The target was a peptidase C39 domain-containing protein from Methylophaga, and the sequence used may represent only one of its domains. The site lay across strands and loops from near both ends of that sequence, and the binder was a nanobody of 115 residues. All structures and effects on binding described here came from computational prediction, not from experiment.

Target sequence: MNSQSNYWAIVQEETTGCGIAACANLAQISYAEAKQLANSLGIYAEDKRLWSETAHIRQLLSALNIAASKKQTAFDSWDKLPEKALIALKWREKSGNAFWHWAVFIRQGNDAIVIDSAQRLKSPIRTDFGRMKPKWFIEVE

Starting nanobody: QVQLQESGGGLVQPGGSLRLSCAASGSSLSLYTMGWYRQPPGKQREWVATIAPRGRLAYADSVKGRFAISRDNAKNTVYLQMNDLKPEDTAVYYCNADRGGDESWGQGTQVTVSS

The two are predicted to dock like this:
Amino acid sequence: MNSQSNYWAIVQEETTGCGIAACANLAQISYAEAKQLANSLGIYAEDKRLWSETAHIRQLLSALNIAASKKQTAFDSWDKLPEKALIALKWREKSGNAFWHWAVFIRQGNDAIVIDSAQRLKSPIRTDFGRMKPKWFIEVE
Amino acid sequence: QVQLQESGGGLVQPGGSLRLSCAASGSSLSLYTMGWYRQPPGKQREWVATIAPRGRLAYADSVKGRFAISRDNAKNTVYLQMNDLKPEDTAVYYCNADRGGDESWGQGTQVTVSS
């Protein structure tokens, strides 16, 4: 068991870049590198489909060789989340469409964090689990 | 209620090293997420490193491979080992203790990296 693993947390560099940043955090590459790959696939931070649908983030994960479950699972409790997951925070609906904020959940042994790339947070590393209300998650490997 | 005091700052040449200490009193650190933050001159405070209660570590990309956070629960102290220091690491460094969103901050220690 590796209880002392190091992890680099990437903050998004575009206002609506949380999906790109989530992939960067999972791949442990820079935001710029993840953005370059995304843009080469026609995926842009300002395209609202990146944070209102799952197709773009799944395409980017596939290009990064990160396996993602086809199942989108309703959130129940933090204890039931897998070792790694994409989570949907700040769920909201307008005119029958859903929008959310992507973040990454990482567990290692009995320790867990959420990496939240939003620029206005004081830290991208969150352990205030009671303040976060995920709607659903996608398991990733 | 935990009280935090940083020490170990100073003037150092580029490429040098410093070790910062954050001594806690009033409560045990063992249940806190501990962090180091810094405020460069004229800039907003930014996150540097975190150590979770059970030991998971995380770092800002800008300190990748150069800084190491650690804790000694017996001494109720958190450390930041800073190696290969650069002028852009110049800042006031702050220790933070967080438990469920309730935060405590130290007063800060100045680190100056100048040729």

Residues are numbered sequentially along each chain, not by an antibody scheme. In each round, a script altered the incumbent, the best design so far, and the variant was compared with it.

## Round 1: A52G

The binder's Ala52, in CDR2, only grazed the target's Asp111. What A52G produced was much weaker predicted binding, and the starting design remained the incumbent.

The variant could not be placed reliably on the target, so its contacts were unknown. Glycine lacks alanine's methyl group and allows more backbone motion, which may have unsettled the loop.

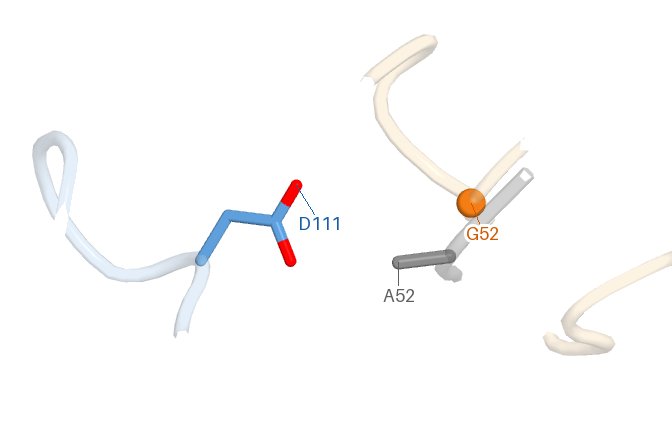
The A52G change is shown beside the target's Asp111, with the old side chain in gray, the new one in orange and target residues in blue. Only one of the repeated predictions is pictured each time, with dashes for its possible hydrogen bonds; the discussion ignores those that don't recur across predictions.

## Round 2: T33N

The binder's Thr33, in CDR1, formed a hydrogen bond with the target's Thr127. When T33N was made, predicted binding suffered, and the change was discarded.

Again no dependable arrangement of the complex emerged. Asparagine can form hydrogen bonds, but it lacks threonine's compact, branched shape, so the loss may have been one of fit.

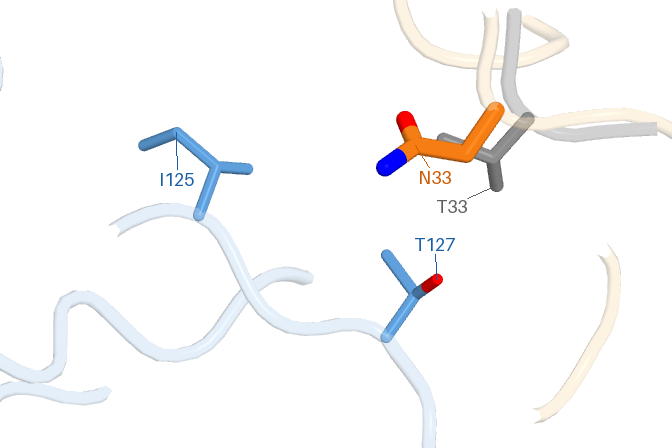
The T33N change is shown with the target's Ile125 and Thr127.

## Round 3: D98E

The binder's Asp98, in CDR3, had no consistent contact with the target. According to the prediction, D98E made the binder better at holding the target, and this variant became the incumbent.

The longer Glu98 just reached the target's Asp128, while the binder's Arg56 lost contact with the target's Ile106. These contacts did not explain the gain, particularly since glutamate and aspartate carry the same charge.

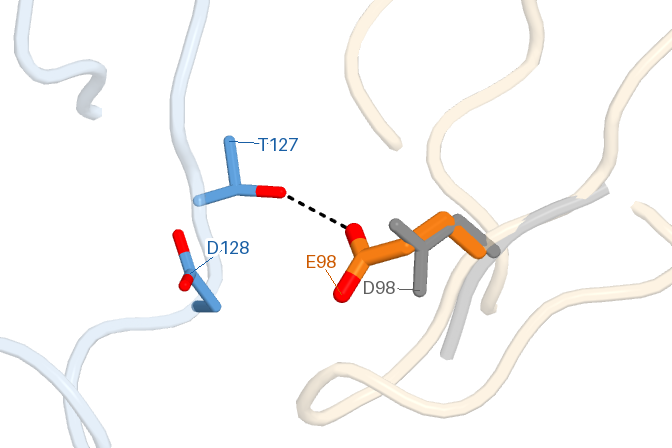
The D98E change is shown with the target's Thr127 and Asp128.

## Round 4: R54T/E103H

The binder's Arg54, in CDR2, lay against the target's Asn110 and Asp111, and its Glu103, in CDR3, formed a salt bridge with the target's Lys122. Upon R54T/E103H, the complex was predicted to form far less readily, and neither change was kept.

The position of the binder became uncertain. Threonine may have been too short to cover the loop that arginine had touched, and histidine lacked the negative charge for the salt bridge, but the two effects could not be separated.

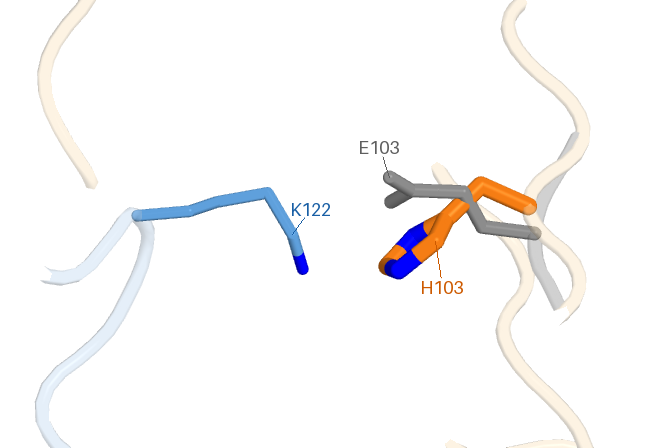
The E103H change is shown near the target's Lys122, with the variant laid onto the earlier design's pose.

## Round 5: R56L

The binder's Arg56, in CDR2, formed hydrogen bonds with the target's Ser5 and Gln108, touched Ile113, and bonded to Asp111 through its backbone. Under R56L, predicted binding was far better, and the change joined D98E in the incumbent.

Leu56 kept the backbone bond and settled against the target's Tyr7, Asp111 and Ile113. The binder's Ala52 now rested on the target's Asp111, and Arg54 gained a backbone hydrogen bond to the same residue. Contact with the target's Asn6 passed from the binder's Tyr59 to Leu57. A hydrophobic side chain probably suited the tyrosine and isoleucine surface better than a charged one, letting the loop seat more closely despite the lost side-chain hydrogen bonds.

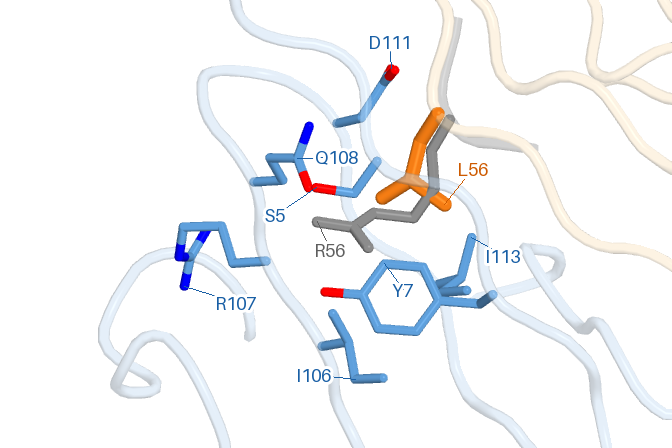
The R56L change is shown among target residues including Ser5, Tyr7, Gln108, Asp111 and Ile113.

## Round 6: A52G

In the new incumbent, the binder's Ala52 sat against the target's Asp111. With A52G introduced into this background, predicted affinity fell steeply, and alanine was retained.

Gly52 made only marginal contact with that aspartate, and the hydrogen bond between the binder's Thr33 and the target's Thr127 disappeared. The methyl group apparently filled a small space and helped to position the neighboring CDR1.

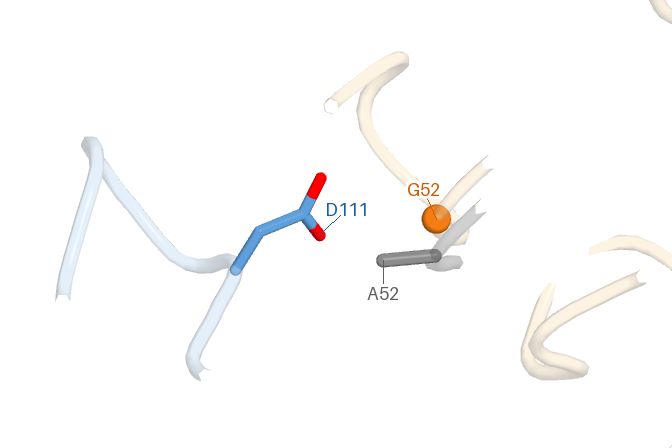
The A52G change is shown next to the target's Asp111.

## Round 7: R54S

The binder's Arg54 covered the target's Asn110 and Asp111 and formed a backbone hydrogen bond with the latter. R54S produced much weaker predicted binding and was not adopted.

Ser54 kept the contact and bond with the target's Asp111 but no longer reached Asn110. The binder's Ala52 lost contact with that aspartate, and Gly55 and Leu56 lost their backbone bonds to it. A new contact between the binder's Tyr59 and the target's Trp8 did not compensate. A larger side chain at position 54 probably helped to hold the whole turn in place.

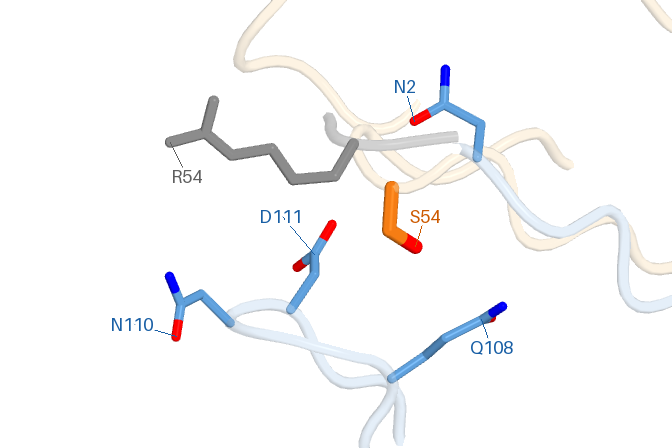
The R54S change is shown with the target's Asn2, Gln108, Asn110 and Asp111.

## Round 8: A52K

This round replaced the binder's Ala52, which lay against the target's Asp111, with lysine. What followed from A52K was a predicted impairment of binding, and the incumbent stood.

Lys52 touched the target's Asp111, Ile113 and Thr127 and formed a hydrogen bond with the backbone of Ala112. The binder's Glu98 moved away from the target's Asp128 and bonded to Thr127, while the binder's Thr33 lost its own bond to that threonine. The added contacts may have been outweighed by the cost of fitting a long, charged side chain into a confined space.

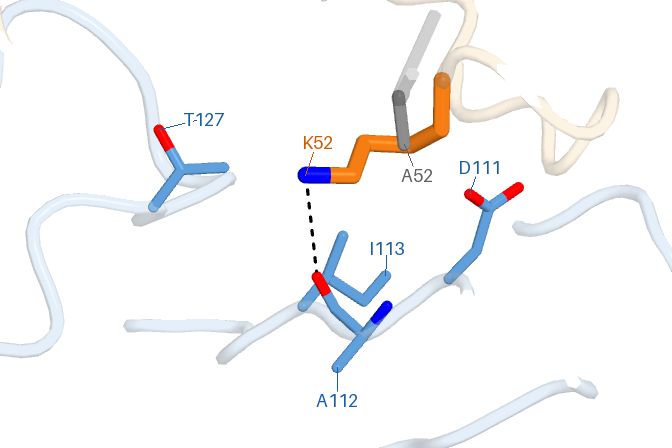
The A52K change is shown with the target's Asp111, Ala112, Ile113 and Thr127.

## Round 9: L56M

The binder's Leu56 touched the target's Tyr7, Asp111 and Ile113, with a backbone hydrogen bond to Asp111. According to the prediction, L56M made the binder about as good at holding the target as before, so leucine stayed.

Met56 preserved these interactions and also reached the target's Ile106, Gln108 and Ala112. Hydrophobic character seemed to matter more than exact shape, and methionine's greater flexibility may have offset its wider reach.

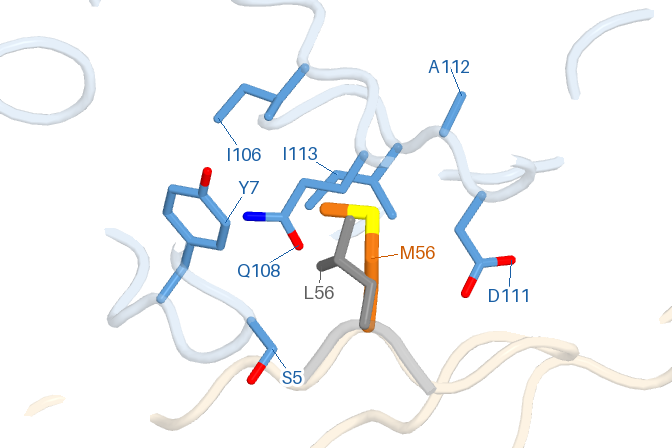
The L56M change is shown among target residues including Tyr7, Ile106, Gln108, Asp111, Ala112 and Ile113.

## Round 10: L57M

The binder's Leu57, in CDR2, paired its backbone with those of the target's Ser5 and Tyr7 and leaned on Asn6. Upon L57M, the modelled complex formed more readily, and the change was carried forward with R56L and D98E.

Met57 made the same contacts as leucine. Elsewhere, the binder's Tyr59 regained contact with the target's Asn6, and its Glu98 no longer lay close to the like-charged Asp128 of the target. The unbranched side chain may have allowed a small, favorable adjustment, although its own contacts did not account for the gain.

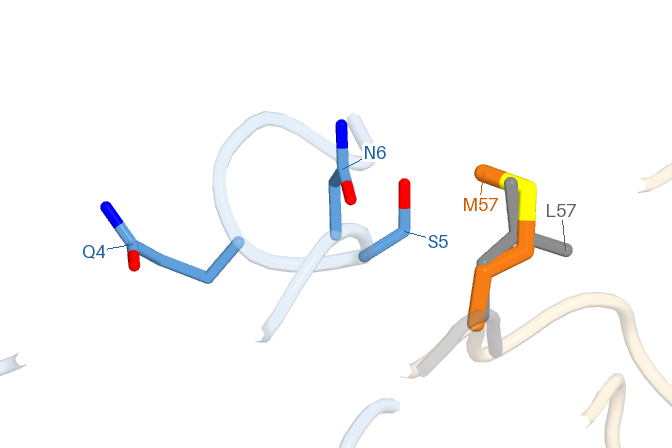
The L57M change is shown with the target's Gln4, Ser5 and Asn6.

## Round 11: R54H/E103K

The binder's Arg54 still lay against the target's Asn110 and Asp111, and its Glu103 still formed the salt bridge with the target's Lys122. Under R54H/E103K, predicted binding was essentially unaffected, and the incumbent was kept.

His54 reproduced arginine's contacts, including the backbone bond, whereas Lys103 found no lasting partner. The binder's Thr33 and Trp47 lost hydrogen bonds to the target's Thr127 and Ser123, respectively, and its Tyr37 lost contact with the target's Lys122. This suggested that bulk mattered more than charge at position 54 and that the salt bridge was dispensable here, though one change could have masked the other.

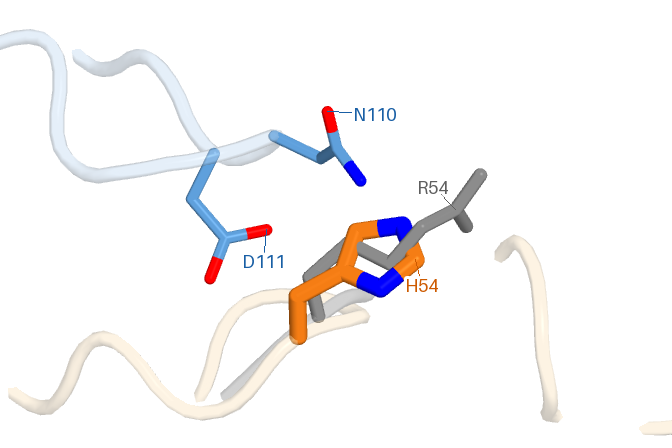
The R54H change is shown with the target's Asn110 and Asp111.

## Round 12: A52G

The binder's Ala52 remained against the target's Asp111 in the incumbent that now carried Met57. With A52G introduced, computed affinity fell sharply, and the change was rejected.

Gly52 scarcely met the aspartate. The binder's Thr33 again lost its bond to the target's Thr127, and its Leu56 lost contact with the target's Tyr7. The same result in three backgrounds supported the inference that a side chain here steadied the surrounding interface.

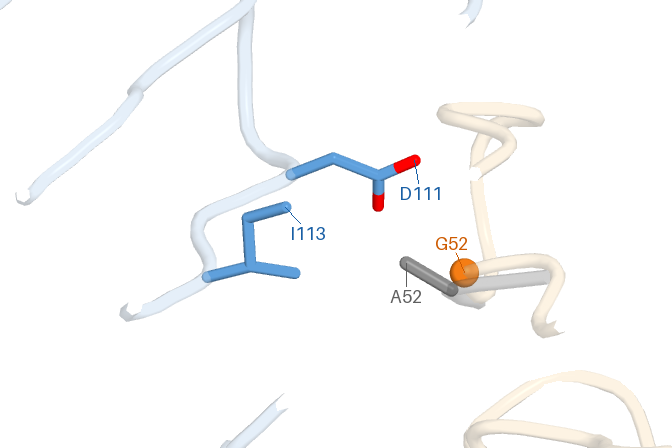
The A52G change is shown with the target's Asp111 and Ile113.

## Round 13: T33V/Y59R

The binder's Thr33 was hydrogen-bonded to the target's Thr127. Its Tyr59, in CDR2, touched the target's Asn6 and paired its backbone with those of Tyr7 and Ala9. T33V/Y59R produced tighter predicted binding, and both changes entered the incumbent.

Val33 rested against the target's Thr127 without a hydrogen bond. Arg59 kept the backbone pairing but gave up the contact with the target's Asn6, while the binder's Leu56 gained contacts with the target's Ser5, Ile106 and Ala112. Valine shares the branched shape of threonine, which asparagine lacked, so shape may have counted for more than polarity at position 33. Neither change was tested alone, however, and the gain could not be assigned to either.

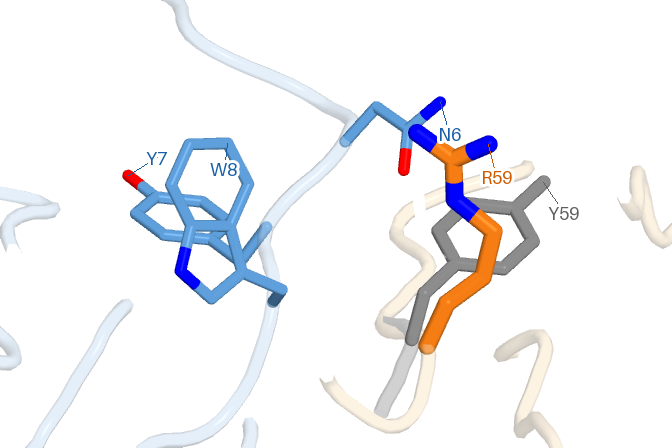
The Y59R change is shown with the target's Asn6, Tyr7 and Trp8.

## Round 14: A58W

The binder's Ala58, in CDR2, lay against the target's Tyr7 and Ile125. What followed from A58W was a large predicted impairment of binding, and alanine was kept.

Trp58 touched the target's Trp8, Ile113 and Ile125 but not Tyr7, and the binder's Leu56 lost contact with the target's Ile106, Ala112 and Ile113. The bulky ring probably crowded the hydrophobic patch and displaced the leucine from it.

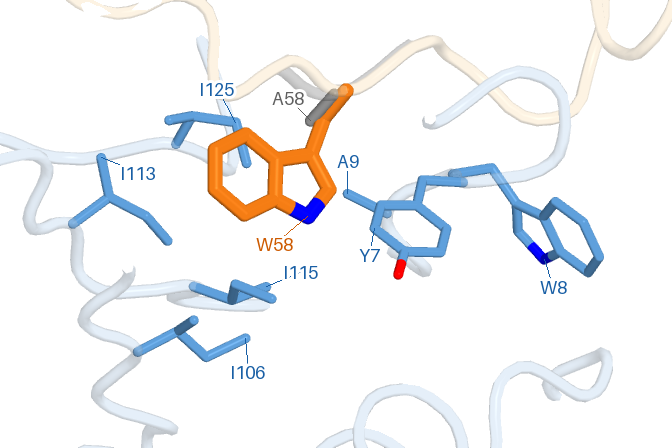
The A58W change is shown among target residues including Tyr7, Trp8, Ile106, Ile113 and Ile125.

## Round 15: A52T

Here threonine replaced the binder's Ala52, still adjacent to the target's Asp111. According to the prediction, A52T made the binder no appreciably better or worse at holding the target, and the incumbent was unchanged.

Thr52 touched the aspartate and formed a hydrogen bond with it, but the binder's Gly55 and Leu56 lost their backbone bonds to that residue. The gain and losses appeared to cancel.

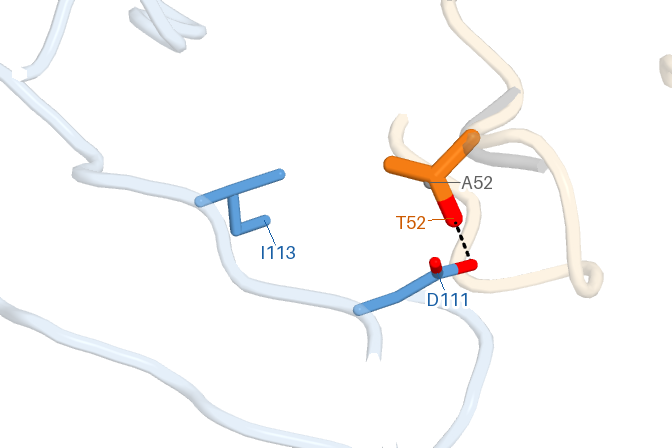
The A52T change is shown with the target's Asp111 and Ile113.

## What the predictions favored

The best design was the incumbent from round 13, carrying T33V/R56L/L57M/Y59R/D98E. It was predicted to bind far better than the starting nanobody, and its interface was modelled with confidence.

Final nanobody: QVQLQESGGGLVQPGGSLRLSCAASGSSLSLYVMGWYRQPPGKQREWVATIAPRGLMARADSVKGRFAISRDNAKNTVYLQMNDLKPEDTAVYYCNAERGGDESWGQGTQVTVSS

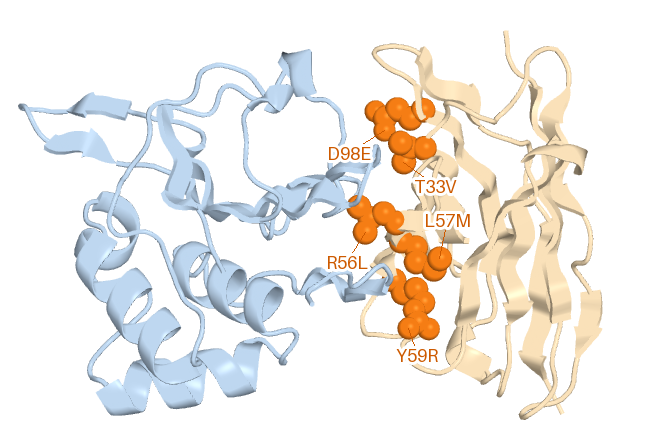
The final complex is shown with the target in pale blue, the binder in pale orange and the side chains that differ from the start as orange spheres.

CDR2 carried most of the modelled interface. The backbones of binder residues 57 and 59 paired with the target's Ser5, Tyr7 and Ala9, while those of residues 54 to 56 bonded to the target's Asp111. The binder's Trp47 and Thr50 met the target's Ile125, and its Tyr37, Glu103 and Trp105 met the target's Lys122.

The predictions favored a hydrophobic side chain, leucine or methionine, at binder position 56, facing the target's Tyr7, Ile106 and Ile113, with a small alanine beside it at 58. Position 52 suited a small side chain, alanine or threonine, and position 54 a large one, arginine or possibly histidine. Position 33 appeared to prefer the branched shape of threonine or valine, although Val33 and Arg59 were supported only as a pair. Methionine at 57 and glutamate at 98 were favored for less evident reasons.

The predictions argued against glycine or lysine at 52, a short side chain at 54, arginine at 56, tryptophan at 58 and asparagine at 33. Added contacts generally brought no predicted benefit when they disturbed the seating of CDR2 on the target's first strand and Asp111.